We start with an 80-residue minibinder set against the cell envelope biogenesis protein LolA from Alphaproteobacteria.

Target sequence: MNRRHLLLAGLIGLLPAMAQAQALSGAQRTAAIASLTQSINAITRIQGRFLQTNPDGSTVGGRFWLQRPGKVRFEYDAPSPLLLISDGATVSLQDRRLRTTDRYPLRKTPLYFLLKANVSLEKDVLVSGVEKRGGMTIMAVRDKARQADGELTIIYDDTANQLREWAIADRQGRVTRVRLVEANTGAAISQSLFATPGPTRKYDPKN

Starting binder: MSALMELFEIFSKFEWSAEEDREEFKKFIAKVDVDDNEILRELKATAKSPDDLFEKVKDAFRDYSSNFILGPRGKYDRYE

The binder rests on LolA mainly through its fourth helix, the following loop and its fifth helix. Its I69 and L70 lie against largely hydrophobic strand residues, while its first helix and the loop after it reach target R97, L98 and R99. All structures and outcomes here are computed rather than measured, each replacement being judged by how a structure model rates the interface. Every candidate is made from the best design so far, which we call the template.

What happens if two polar side chains both become phenylalanine, in R73F/Y79F?

Result: The pair is predicted to diminish binding. In the template, binder R73 lies against target D149, and binder Y79 touches target T90, R103, Y104 and P105, with a backbone hydrogen bond to R103. The candidate has no reliable pose, so we cannot tell whether the lost charge or the lost hydroxyl matters.

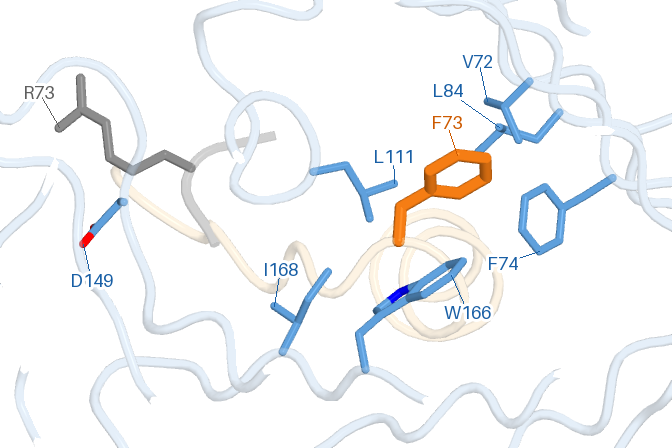
R73F overlaid on the template's pose near target D149, W166 and I168, with the old side chain gray, the new one orange and target residues blue. Throughout, dashed lines are the polar contacts of just the one model drawn; only those that persist from model to model count as bonds in the text.

How does phenylalanine fare at the neighbouring positions, in G74F/R78F?

Result: By the model, this candidate is less likely to bind. Binder G74 only grazes target Y104, while R78 in the fifth helix rests on target D102 and Y104. The new placement is uncertain, but a ring might restrict the glycine's loop or be a poor substitute for a positive charge beside an aspartate.

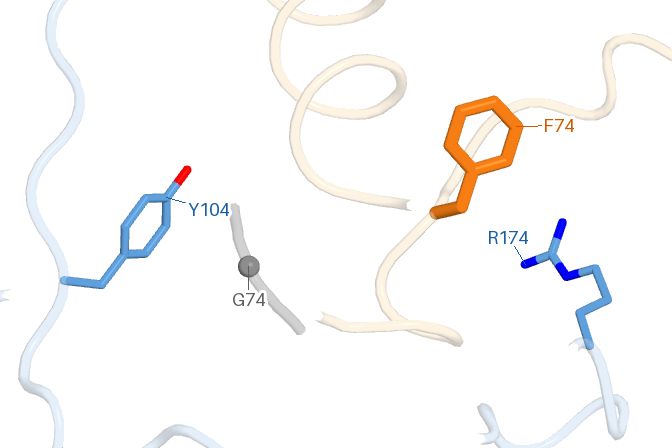
G74F overlaid on the template's pose, with target Y104 and R174.

What would you expect from F8T/L70K, in the first and fourth helices?

Result: Predicted binding diminishes sharply. Binder F8 leans on target R97, and binder L70 sits among target L84, V91, Y104 and T109. The model cannot place the candidate with confidence. Burying a lysine's charge in that greasy patch is a plausible cost, although the loss of the F8 ring may contribute.

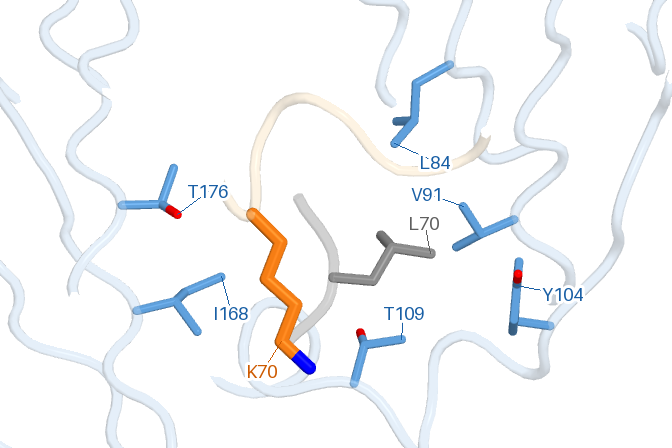
L70K set on the template's pose among target L84, V91, Y104 and T109.

Suppose a ring becomes valine and the last residue loses its side-chain charge: what does F68V/E80Q do?

Result: It is predicted to boost binding, and it becomes the template. Binder F68 touched target N54 and P55; V68 touches P55 and T176 and keeps the backbone hydrogen bond to T176. Binder W16 also gains contact with target R97. Position 80 has no steady partner before or after, which suggests that valine's compact fit helps, though neither replacement is tested alone.

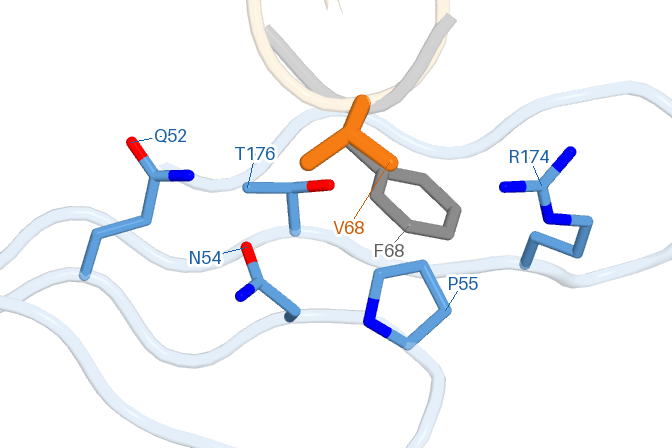
F68V beside target N54, P55 and T176.

What about two lysines in the fourth helix, R62K/Y64K?

Result: The model finds this candidate far less likely to bind. Binder R62 lies on target T100 and forms a salt bridge with D102, whereas binder Y64 just brushes target N54 and D56. Lysine keeps arginine's charge but lacks its flat group of hydrogen-bond donors. That may matter, but no dependable pose is available to show it.

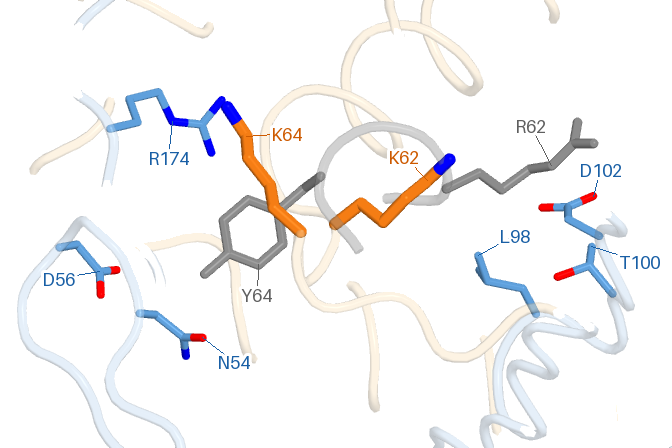
R62K/Y64K overlaid on the template's pose near target N54, D56, T100 and D102.

Where does removing two aromatic rings, with F61A/Y79G, leave us?

Result: Binding is predicted to diminish greatly. Binder F61 covers target L98, and binder Y79 spreads over target T90 and R103 to P105. Alanine and glycine offer little surface in their place, which could explain why the model no longer settles on a pose.

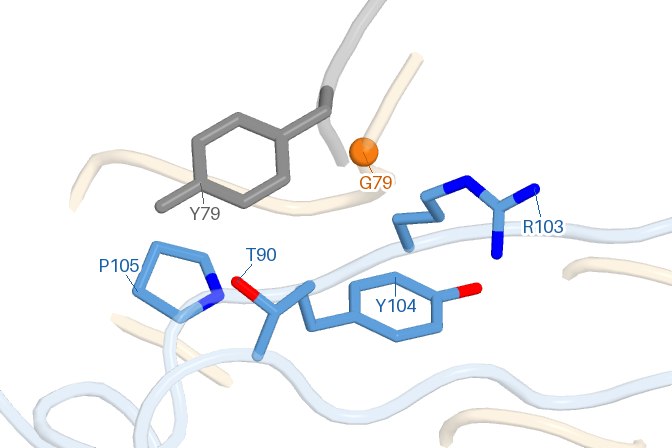
Y79G with target T90, R103, Y104 and P105.

And if two small residues grow, as in S66Y/G71E?

Result: This candidate is much less likely to bind, by the model. Binder S66 touches target Y104, and binder G71 lightly meets target I168. The candidate's position is unresolved. Glutamate may crowd the loop or bring charge to a hydrophobic spot, and tyrosine's own effect cannot be separated from that.

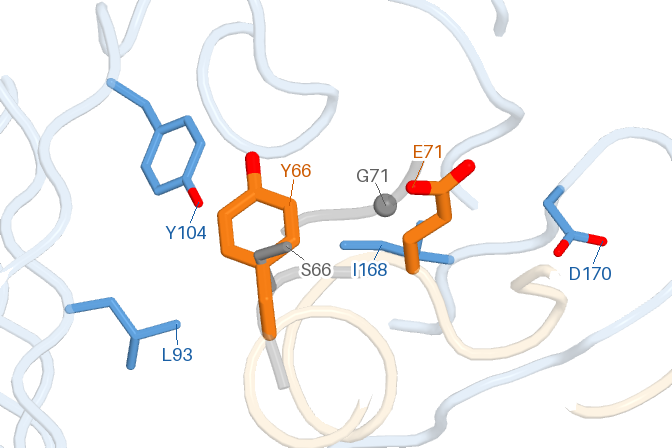
S66Y/G71E placed on the template's pose, with target L93, Y104, I168 and D170.

What follows when two polar residues turn hydrophobic, in D21L/S66F?

Result: A large boost in binding is predicted, and both replacements enter the template. Where serine touched target Y104, F66 reaches both L93 and Y104, a nonpolar surface that should suit a phenyl ring. Binder position 21, previously without a steady contact, now skims target R97 and L98.

The pose also shifts. Binder F11 and K13 gain backbone hydrogen bonds to target R97, and binder F14 meets target P79. Binder W16 stops packing against target R97 and L98, and binder I69 leaves target Y76. The gain may therefore reflect the whole rearrangement as well as the new ring.

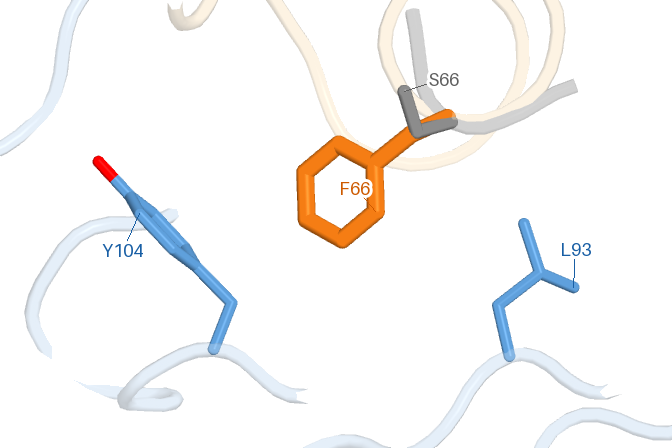
S66F next to target L93 and Y104.

How does this template respond to A18L/P72V?

Result: Modelled binding diminishes. Binder P72 lay against target D149, G150 and D170, but valine sits on Y104 and T109 instead, and binder L18 only grazes target R97 and L98. Binder N67 gains a hydrogen bond to target R174, yet binder R73 leaves target Y104 and approaches the like charge of R171. Proline's rigidity may hold this loop in a more favorable shape.

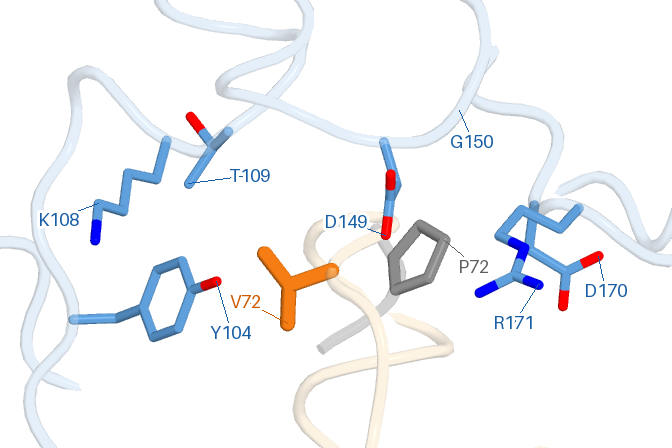
P72V with target Y104, T109, D149, G150 and D170.

What do serine and arginine do where the fourth helix meets the loop, in V68S/G71R?

Result: They make binding far less likely in the model. Binder V68 had contacts with target P55 and T176, including a backbone hydrogen bond, and S68 keeps none steadily. The binder adopts a different pose, with R71 forming a salt bridge to target D102, whereas glycine lay near P110 and I168. The new bridge apparently cannot make up for the old arrangement.

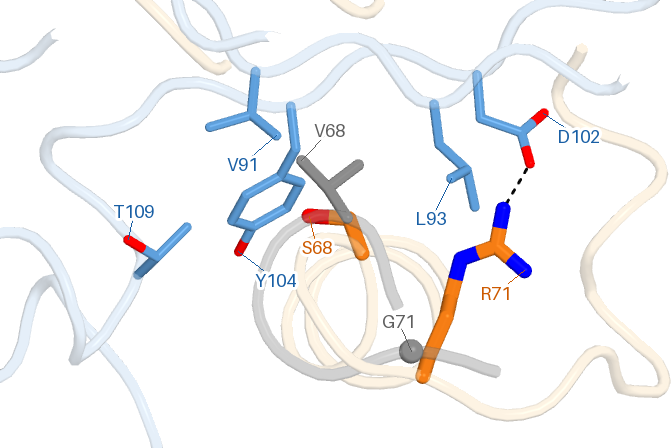
V68S/G71R with the old binder laid onto the new pose, near target L93, D102 and Y104.

Around the start of the second helix, what is the effect of S17D/L21W?

Result: The prediction is strongly diminished binding. Binder S17 and L21 both lightly touched target R97, and L21 also L98; now D17 grazes target K202 and W21 has no steady partner. As the pose shifts, binder K13 loses its hydrogen bond to target R97, and binder F14 leaves target P79 and S80. New hydrogen bonds to target Y104 do not appear to compensate.

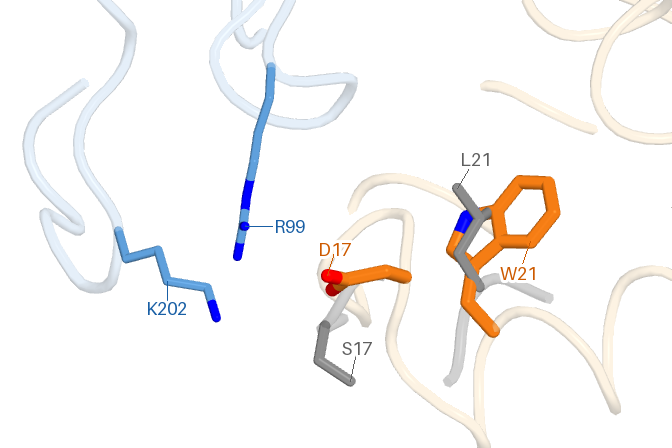
S17D/L21W with the old binder laid onto the new pose, beside target R99 and K202.

What if two acidic residues become neutral, through E15V/D77N?

Result: The candidate is less likely to bind, according to the model. Binder E15 rested on target P79, while valine only brushes P205 and K206. Binder D77 gives up a salt bridge with target R171 for asparagine's faint contact with Q172, and binder W16 loses a backbone hydrogen bond to target R97. Any of these losses could contribute.

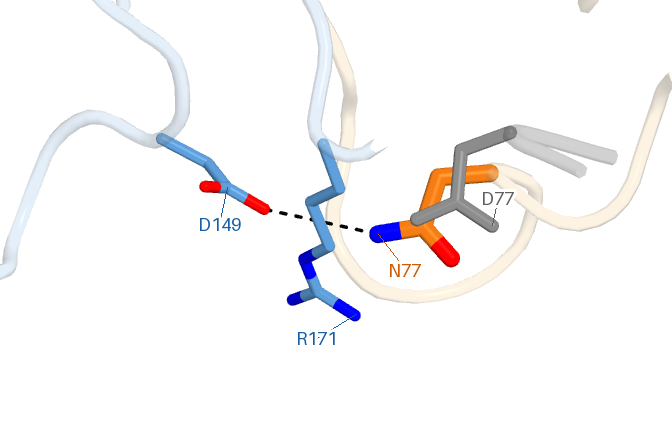
D77N near target D149 and R171.

How would you rank A18G/R73M?

Result: It is predicted to diminish binding by a wide margin. Binder A18 scarcely reaches target R97, and in this template binder R73 lies on target Y104. Glycine can loosen a helix and methionine removes a charge, but with no trustworthy pose the contacts do not settle the cause.

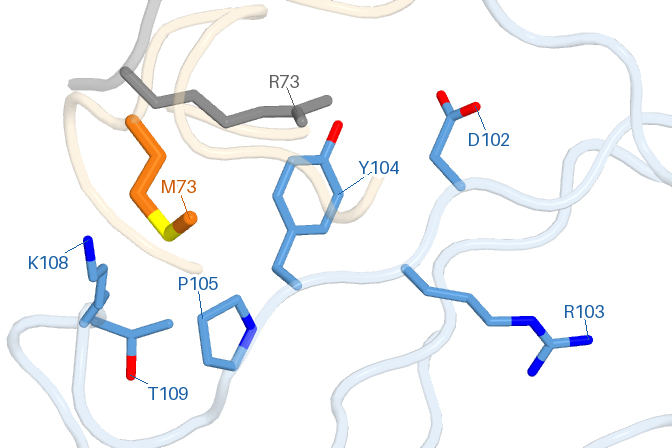
R73M with target D102, Y104, K108 and T109.

What comes of shortening two side chains, in E15G/F66V?

Result: By the model, binding becomes much less likely. Glycine removes the binder side chain that lay by target P79, and valine probably cannot span target L93 and Y104 as F66 does. The candidate cannot be placed reliably, so the outcome fits a role for the ring without isolating it.

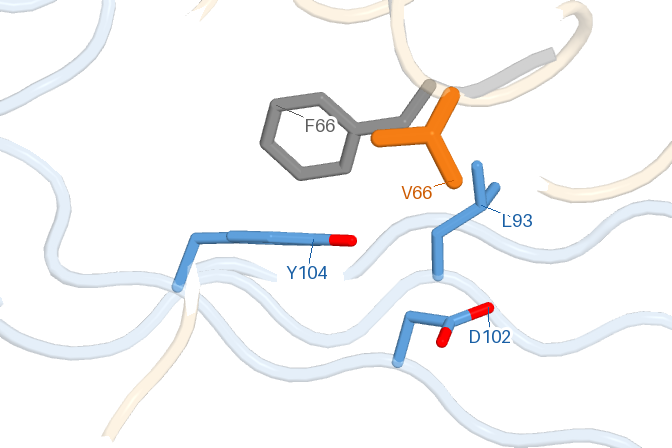
F66V beside target L93, D102 and Y104.

What do an added hydroxyl and an added positive charge bring, in F14Y/S65R?

Result: They are predicted to boost binding, and the template takes both. Binder Y14 keeps phenylalanine's contacts with target P79, S80 and P81 and adds L82. Binder S65 hardly touched target L93, whereas R65 lies along L82 and forms a salt bridge with D95. Arginine's long stem and charged tip seem suited to that pair, though the credit may be shared with tyrosine.

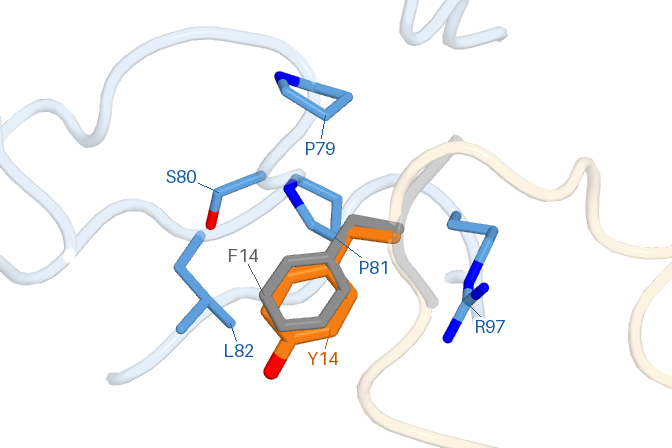
F14Y against target P79, S80, P81 and L82.

On either side of that tyrosine, how does K13Q/E15W perform?

Result: The model rates it less likely to bind. Binder Q13 keeps lysine's backbone hydrogen bond to target R97. Binder W15 retains the contact with target P79 and adds packing and a backbone hydrogen bond to K206, while binder Y14 picks up target R97. These added contacts do not explain the decline.

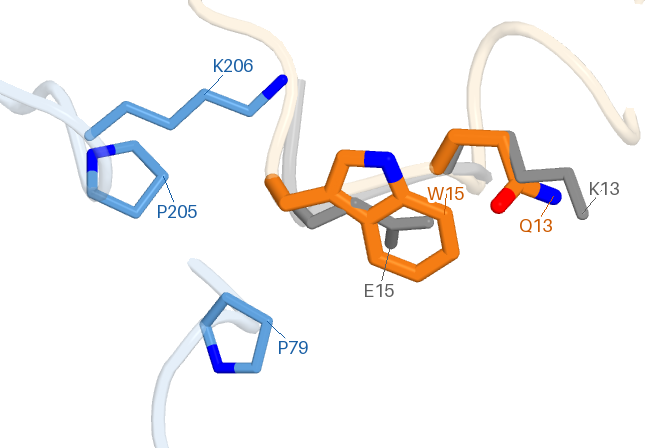
K13Q/E15W with target P79, P205 and K206.

The best design overall carries F14Y/D21L/S65R/S66F/F68V/E80Q. Its interface is confidently predicted, and by the model it is far more likely to bind than the start.

Final binder: MSALMELFEIFSKYEWSAEELREEFKKFIAKVDVDDNEILRELKATAKSPDDLFEKVKDAFRDYRFNVILGPRGKYDRYQ

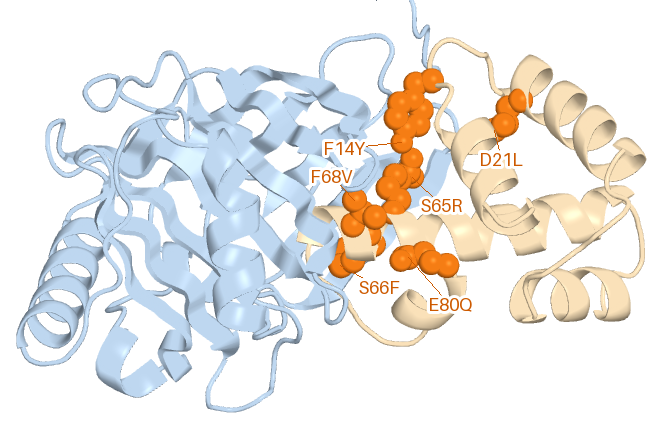
The whole final complex, with the target pale blue, the binder pale orange and the side chains that differ from the start as orange spheres.

So what does LolA want from a binder? The predictions favor a hydrophobic face on the fourth helix: F61 on target L98, F66 across L93 and Y104, a compact V68 by P55 and T176, I69 on L93, and L70 on L84 and V91. Around it they favor complementary charges, with binder R62, R65 and D77 pairing with target D102, D95 and R171 respectively. They also favor binder P72 against target D149, G150 and D170, and an aromatic residue at binder position 14 along target P79 to L82, with nearby backbone hydrogen bonds to target R97.

Because the replacements come in pairs, the cautions are inferences. The predictions disfavor candidates that put charge at binder position 70, shrink the rings at 61 or 66, put long charged side chains at 71, or give up R62, P72, R73 or D77. Extra contacts at the edge do not by themselves boost predicted binding, particularly when the pose that supports the central contacts is disturbed.